The target is a bacterial CYTH domain protein.

Target sequence: MSNPAPVIIPRWEYRVFGEGFGEAEARILSHGEAKARSSAETYIVSSASPNNTKIRDGLMDIKKLENVNADTLEQWNPVLKAGFPLTPEVLAQVAAAWGIVLPALSRDGYSFDEFRVEIAGVHPQLRAIAVGKERFGLTVDGCIVELANLTFDGTPIRTAAVEHEDPALVIATVRKLGLDAYPNTNYIKALKRFAGIPAA

Starting nanobody, numbered sequentially along the chain: EVQLVESGGGLVQPGGSLTLSCAASGSTFIAIFMAWYRQAPGKKRELVAGILVDGITSYMDSVKGRFTISRDNAKNSVYLQMNSLRAEDTAVYYCAAEFDDQDGDLYWGQGTLVTVSS

The predicted pose of the binder on its target:
């Protein structure tokens, strides 16, 4: 271990899901020109874990909810980032993060398609959900602010979020934009609700 | 606005070396993840190597032992030392960075061409 890890400055998040956010959307968009960014992603939810697992650009990314403060803001930390193909060694770490036992593994490496069909598609505690995203990102008072059109397995839903290292700035910006009229939540709660999966 | 600028690509003979560099600007946050992807003609873009803010690295199998990823957190910069280059390493190499917003969106550079040929 040649160097100490740098101090990670935690980011706090407020995130809302719904069909629309009324005047808050107009306030967000009034703060500048946002370029739309689109992606097609796959989320994996586990009935045994609250961890956030997403697959995008050949990368599996698992995050854990570390802290919730008095204003319900959330801090998420990385647990694992791994590129496809996934080896059995990496899949053992993934299974631990999901709180599950995997079937016997027959391959030295799993492509995304092999993983989706042979592991995520057959395990009773896992659900893979296709998430389409069209995201409009801005900076408002130093915070990262996002408004997005999503699909969960083709079903439309919208989200908005505010993030910053300073939780007081997050809350001030949420109130300025009127997002505090909507309950704070996260992707995993929204996806589990969509899929009919109880919280872990 | 976040901007990633790559440099260091070029023409090199098999067995040669190159160092790719990429600097992120326009963010007040340190990138929590930085990576190099590559795309050869007619192929899908693939993750070559990644590095977390705490220094944990990952590599695709075909480059392990030949490529080394590193980062400078103070400069929000990532580097790829490529040794023992082979013809199959010929590709456009893209820098990618994530500034943690829970959604984990990747920002992309314009790409730099690496050609390995005699």
């Amino acid at each position: 271990m040649s160097n100490p890890a740098p101090v990670i400055i935690p980011r706090w998040e407020y995130r809302v899901f719904g069909e629309g956010f009324g005047e808050a959307e107009a306030r967000i968009l009034s703060h500048g020109e946002a370029k739309a960014r689109s992606s097609a992603e796959t989320y994996i939810v586990s009935s045994a874990s609250p961890n956030n697992t997403k697959i995008r650009d050949g990368l599996m990314d698992i995050k854990k909810l570390e802290n919730v403060n008095a204003d319900t803001l959330e801090q998420w930390n990385p647990v694992l980032k791994a590129g496809f193909p996934l080896t059995p060694e990496v899949l053992a770490q993934v299974a631990a993060a999901w709180g599950i036992v995997l079937p016997a593994l027959s391959r030295d490496g799993y492509s995304f398609d092999e993983f989706r069909v042979e592991i995520a598609g057959v395990h009773p505690q896992l659900r893979a959900i296709a998430v389409g995203k069209e995201r409009f990102g801005l900076t408002v008072d130093g915070c990262i602010v996002e408004l997005a059109n999503l699909t969960f397995d083709g079903t439309p839903i919208r989200t908005a979020a505010v993030e910053h290292e300073d939780p007081a700035l997050v809350i001030a910006t949420v109130r300025k934009l009127g997002l505090d009229a909507y309950p704070n939540t996260n992707y995993i709660k929204a996806l589990k609700r969509f899929a009919g999966i109880p919280a872990a | 606005e976040v901007q990633l600028v790559e440099s260091g690509g070029g023409l090199v003979q098999p067995g040669g070396s190159l160092t790719l560099s990429c600097a992120a600007s326009g963010s007040t946050f340190i990138a929590i993840f930085m990576a190099w992807y590559r795309q050869a003609p007619g192929k899908k873009r693939e993750l070559v190597a990644g590095i977390l803010v705490d220094g944990i690295t990952s590599y695709m199998d075909s480059v392990k032992g030949r490529f080394t990823i590193s980062r400078d957190n103070a400069k929000n910069s990532v580097y790829l030392q490529m040794n023992s280059l082979r013809a199959e390493d010929t590709a456009v190499y893209y820098c990618a960075a994530e500034f943690d917003d829970q959604d984990g969106d990747l920002y992309w550079g314009q790409g730099t061409l690496v050609t390995v040929s005699s």

Structures and outcomes alike are computed rather than measured, so each verdict on binding is a prediction drawn from a modeled interface.

## Design 1: E98->Y and D103->R

Changing E98->Y and D103->R in the binder's CDR3 gives a design predicted to bind far worse than the starting reference. E98 originally forms salt bridges with target K63 and K81, and D103 with target K54, K133 and R135. The variant cannot be placed reliably, plausibly because it removes acids and adds positive charge opposite a basic surface.

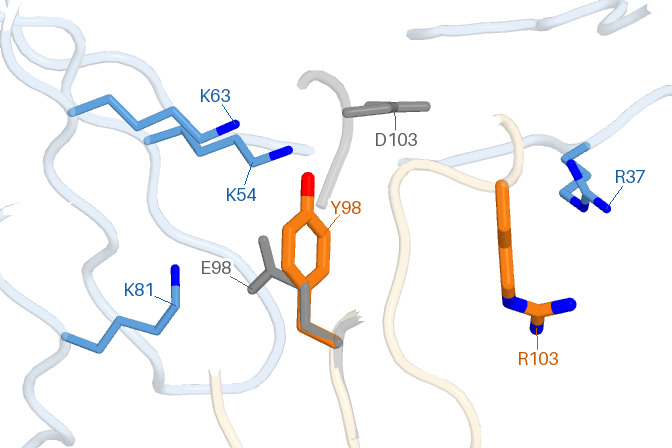
E98->Y and D103->R with target R37, K54, K63 and K81, the old binder overlaid on the new pose (old side chains gray, new orange, target blue). Here and below, any dashes link polar atoms that lie close in one sampled model; some don't hold up in repeat predictions, and the text doesn't count them.

## Design 2: E98->Y

Alone, E98->Y makes the nanobody far less likely to bind, by the model. Again no dependable pose emerges. Although E98 lies near the target's acidic D61, its pairing with the lysines appears to matter more, or tyrosine may simply not fit.

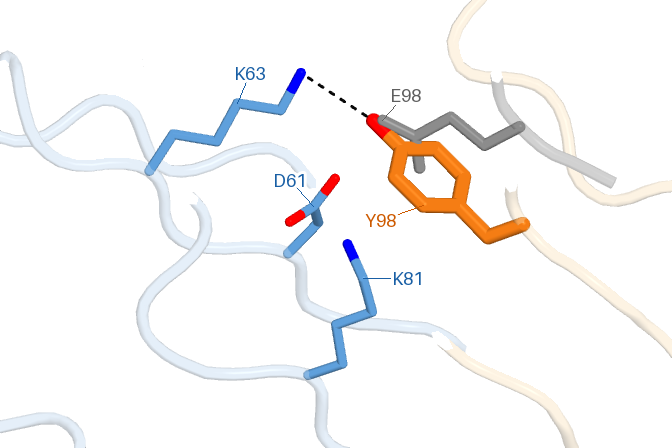
E98->Y with target D61, K63 and K81.

## Design 3: F33->R and L52->Y

With F33->R in CDR1 and L52->Y in CDR2, predicted binding is far worse. Both original side chains rest against target K81, and F33 also meets target L59. Arginine beside a lysine may be repelled, but the new pose is uncertain and neither change is isolated.

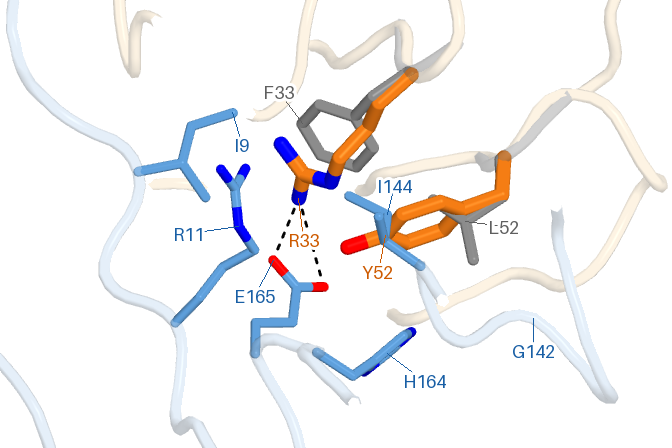
F33->R and L52->Y with target I9, R11, I144 and E165, the old binder overlaid on the new pose.

## Design 4: S58->Y

The CDR2 variant S58->Y is predicted to bind better and becomes the reference. Serine only grazes target K81, whereas tyrosine packs against it. The ring probably supplies the reach and surface needed to cover the lysine's aliphatic stem.

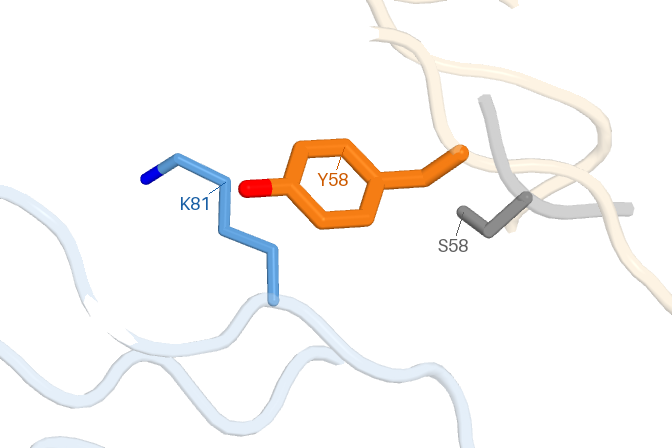
S58->Y with target K81.

## Design 5: F33->Y and D103->Q

Combining F33->Y with D103->Q leaves the design far less likely to bind, by the model. Y33 keeps target K81 and adds L59. Q103, however, exchanges salt bridges with target K54, K133 and R135, and hydrogen bonds to Y43 and Y187, for a backbone hydrogen bond to R135. The pose shifts, and the lost charge is the likelier cause, though it is not tested alone.

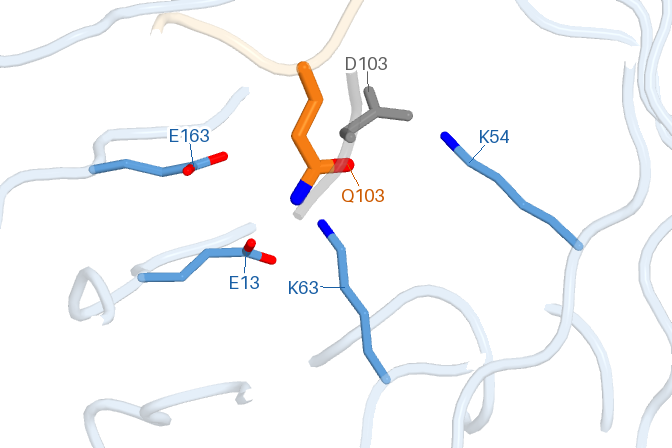
D103->Q with target E13, K54, K63 and E163, the old binder overlaid on the new pose.

## Design 6: F29->Y, F33->I and D100->I

A design carrying F29->Y, F33->I and D100->I is predicted to bind worse. Position 29 trades packing against target R11 and I144 for a hydrogen bond to E165. Position 33 moves from target K81 to L59, and position 100 from target I144 to I8. The pose also shifts, parting binder E98 from target K63, so the cost cannot be assigned to one change.

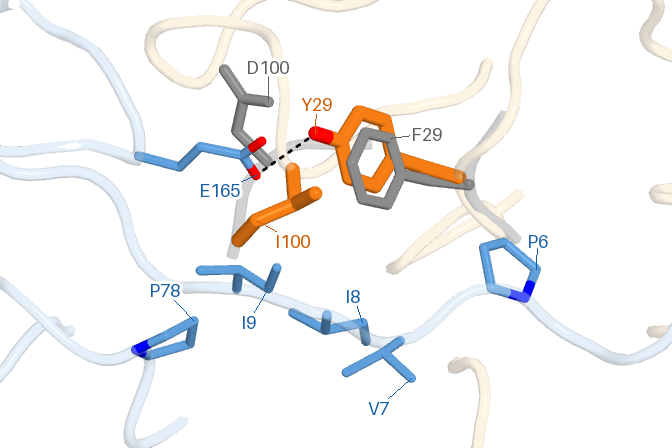
F29->Y and D100->I with target I8, P78 and E165, the old binder overlaid on the new pose.

## Design 7: L52->F, Q102->S and D105->E

Together, L52->F, Q102->S and D105->E make predicted binding far worse. Q102 lies against target E13 and W76 and hydrogen-bonds to W76, while serine holds no lasting contact. F52 keeps target K81 but loses P78, and E105 preserves the salt bridges with target R37 and R135. Shortening residue 102 is the most evident loss, although the other changes may contribute.

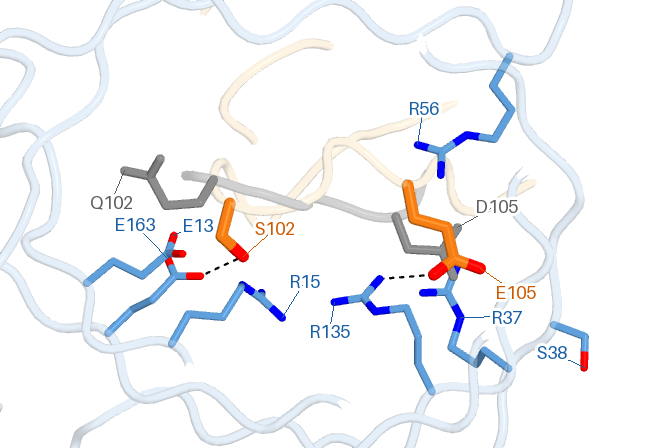
Q102->S and D105->E with target E13, R37, R56 and R135.

## Design 8: I30->E

After I30->E in CDR1, the nanobody is less likely to bind, by the model. The backbone hydrogen bond from I30 to target R11 gives way to packing against P6, and the displaced pose breaks the salt bridge from binder E98 to target K63. Since the original contact uses the backbone, the side chain's effect may be indirect.

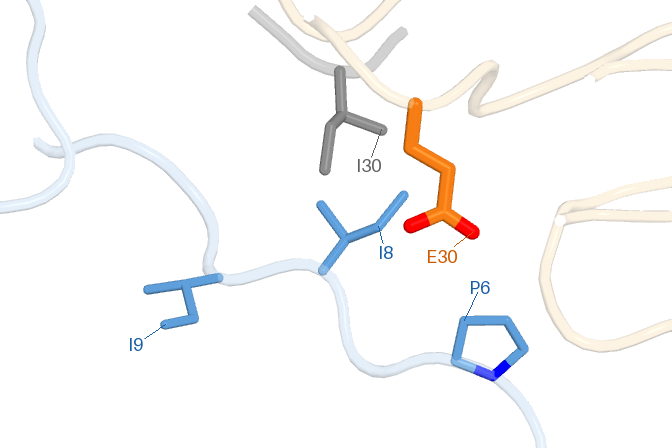
I30->E with target P6, I8 and I9.

## Design 9: D100->W and G104->W

Introducing D100->W and G104->W yields worse predicted binding. W100 leaves target I144 for I9, P10 and R11, while W104 meets target K63 and P78 and switches its backbone hydrogen bond from K54 to R56. As the pose moves, binder E98 and D101 lose their polar links to target K63. The added bulk seems to gain surface at the expense of the loop's existing fit.

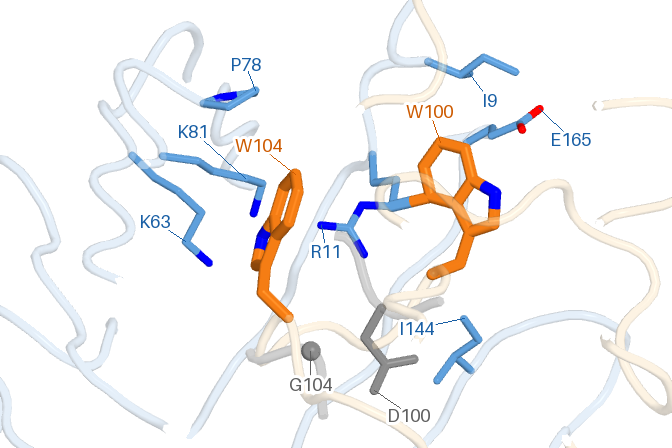
D100->W and G104->W with target I9, R11, K63 and P78.

## Design 10: L52->P, D54->R and Y58->R

By the model, L52->P, D54->R and Y58->R make binding less likely. Proline gives up leucine's packing against target P78 and K81, and residue 54 remains marginal. R58 hydrogen-bonds to the backbone of target K81 in place of tyrosine's packing. Reduced nonpolar contact is a reasonable explanation.

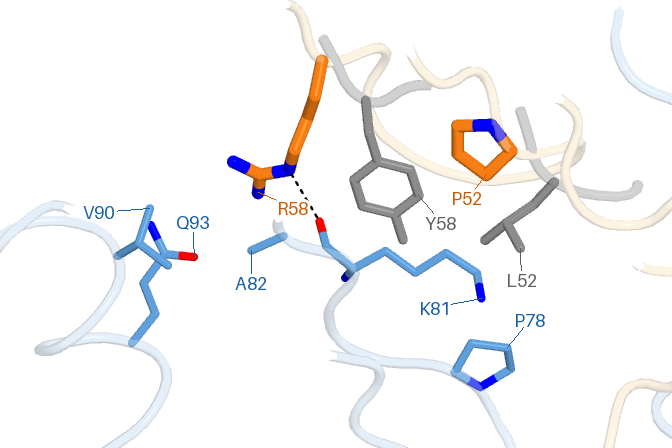
L52->P and Y58->R with target P78, K81 and A82.

## Design 11: L52->Q and D101->V

With L52->Q and D101->V, the design is predicted to bind far better, and both changes enter the reference. Q52 touches target P78 and K81 as leucine does. V101 retains the backbone hydrogen bonds to target K63 and E163, removes a negative charge beside E163, and extends its packing from R11 to I9 and W76. This suggests that position 101 prefers a hydrophobic residue, although the change is not isolated. The gain comes despite binder E98 losing its salt bridge with target K81.

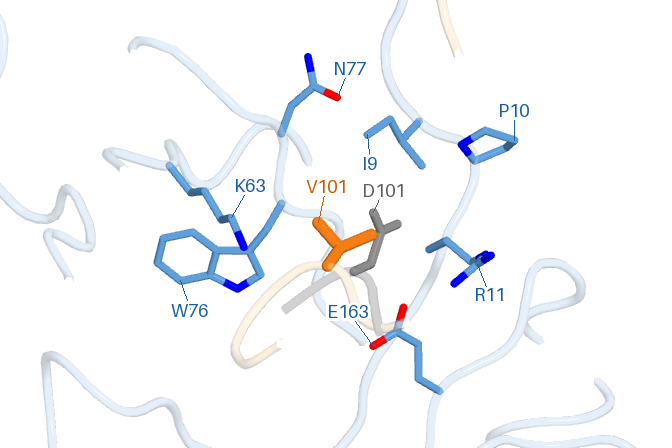
D101->V with target I9, R11, K63, W76 and E163.

## Design 12: F33->W

Predicted binding is about the same after F33->W, so the reference stands. Either ring lies against target L59 and K81. Salt bridges appear from binder E98 to target K81 and from binder D103 to target R15, without evident net benefit.

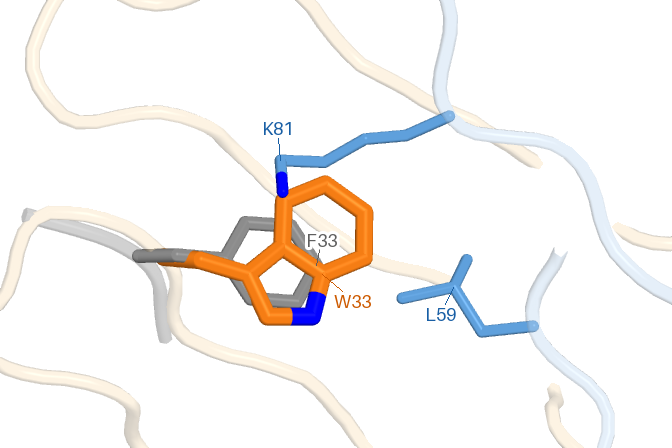
F33->W with target L59 and K81.

## Design 13: F33->W, Q52->L and V101->I

The combination of F33->W, Q52->L and V101->I is more likely to bind, by the model, and becomes the reference. W33 keeps the same partners, while the restored L52 lies along target P78, V79 and L80. I101 loses target I9 but adds packing against K63, P78 and E163 to that with R11 and W76. Because F33->W alone is neutral, the gain probably involves position 52, position 101 or both.

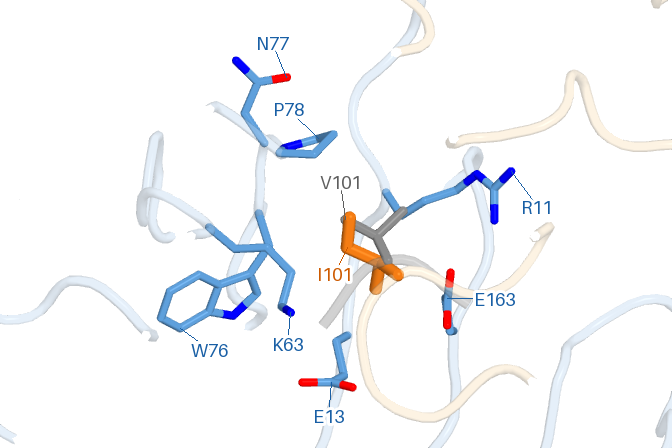
V101->I with target R11, K63, W76, P78 and E163.

## Design 14: I32->V, D103->S and D105->P

Changing I32->V, D103->S and D105->P worsens predicted binding. I32 rests on target R11 and P78, whereas valine scarcely reaches R11. S103 still forms hydrogen bonds but loses the salt bridges to target R15 and K133, and P105 loses those to target R37 and R135. A new bridge from binder D100 to target R135 apparently does not compensate.

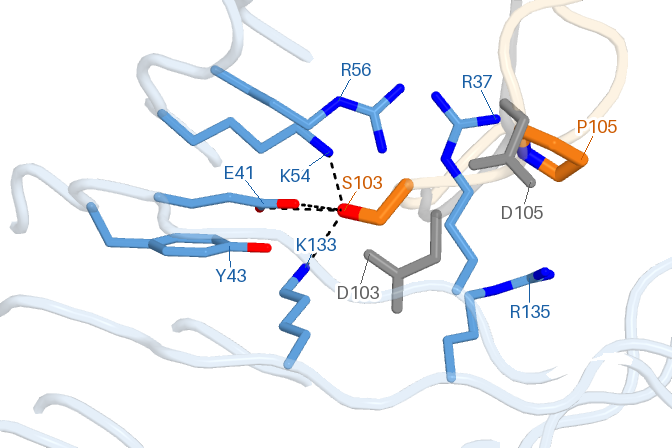
D103->S and D105->P with target R37, K133 and R135.

## Design 15: G104->Y

The G104->Y variant is predicted to bind worse. Its backbone hydrogen bond to target R56 persists, the ring adds no contact, and binder I56 separates from target V79. The contacts explain little here, though glycine's flexibility may suit the loop.

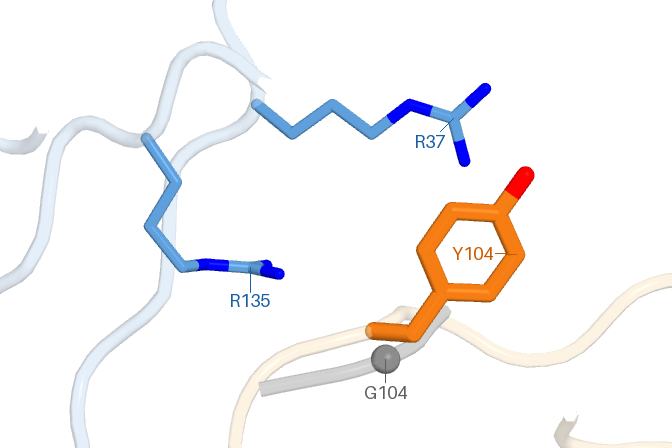
G104->Y with target R37 and R135.

## Design 16: L52->F and D100->E

Pairing L52->F with D100->E makes binding less likely, by the model. F52 exchanges target V79 for K81, and binder I32 and I56 lose their contacts with target P78 and V79. E100 still meets target I144 but brings its charge near E163. Disturbed packing and repulsion could each contribute.

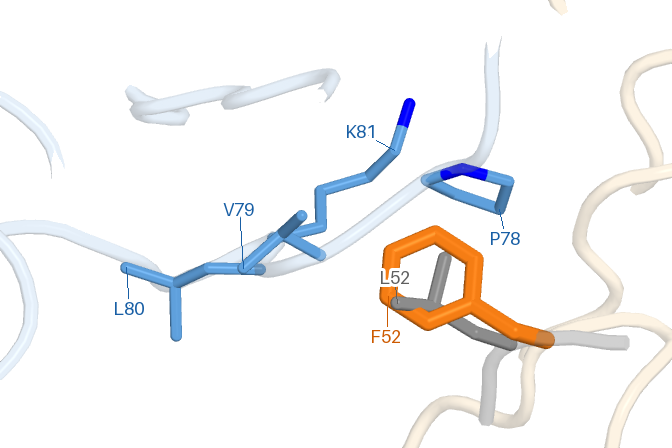
L52->F with target P78, V79, L80 and K81.

## Design 17: F29->R and D100->Y

With F29->R and D100->Y, the nanobody is predicted to bind worse. F29 spans target R11, I144, H164 and E165, of which arginine retains only E165. Y100 keeps target I144 and adds E163, but CDR2 loses packing against target I8, V79 and L80. The missing phenyl ring is a plausible cause, though inseparable from the change at position 100.

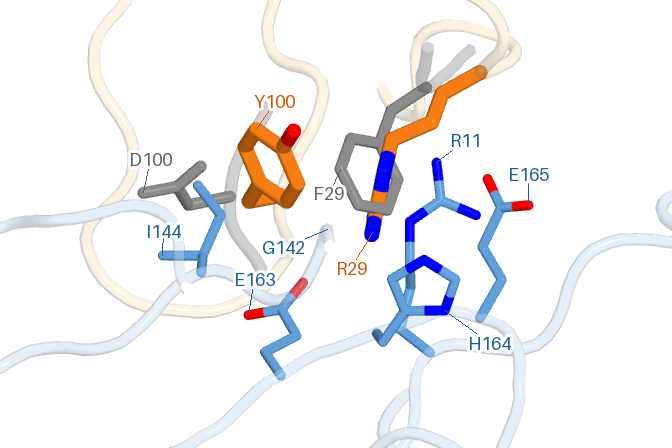
F29->R and D100->Y with target R11, I144, E163, H164 and E165.

## What the predictions favor

Design 13 ranks highest and is predicted to bind far better than the start, from which it differs by F33->W, S58->Y and D101->I.

Final sequence: EVQLVESGGGLVQPGGSLTLSCAASGSTFIAIWMAWYRQAPGKKRELVAGILVDGITYYMDSVKGRFTISRDNAKNSVYLQMNSLRAEDTAVYYCAAEFDIQDGDLYWGQGTLVTVSS

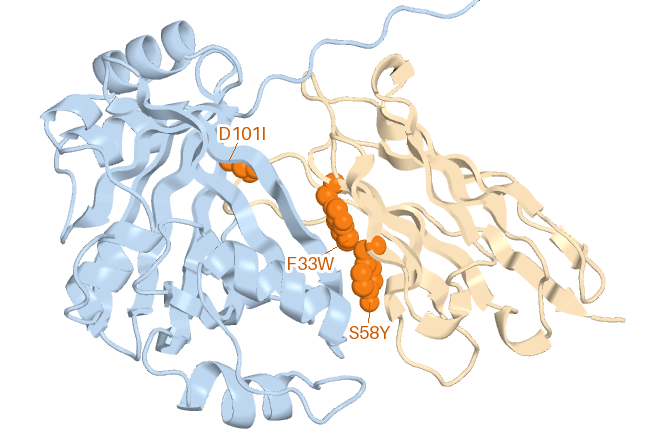
The final complex, with the target pale blue, the binder pale orange and side chains that differ from the start as orange spheres.

The predictions favor a CDR3 that places acids where the target offers basic partners: E98 by K81, D103 by R15 and K133, and D105 by R37 and R135. Within that loop, they prefer a branched hydrophobic residue at 101, against target W76 and E163, together with glutamine at 102 and glycine at 104.

The other loops contribute mainly packing. The favored binder has phenylalanine at 29, phenylalanine or tryptophan at 33 and tyrosine at 58, and keeps isoleucine at 30 and 32. Leucine at 52 lies against target P78 to L80, although glutamine also appears in a highly ranked design.

Designs fare worse in the model when they remove the paired acids, put a charge at 30 or add bulk at 104. Combinations that shorten residue 102, replace D100, place an aromatic ring at 52 or put arginine at 29, 33 or 58 are also disfavored, though the share of each change remains unresolved.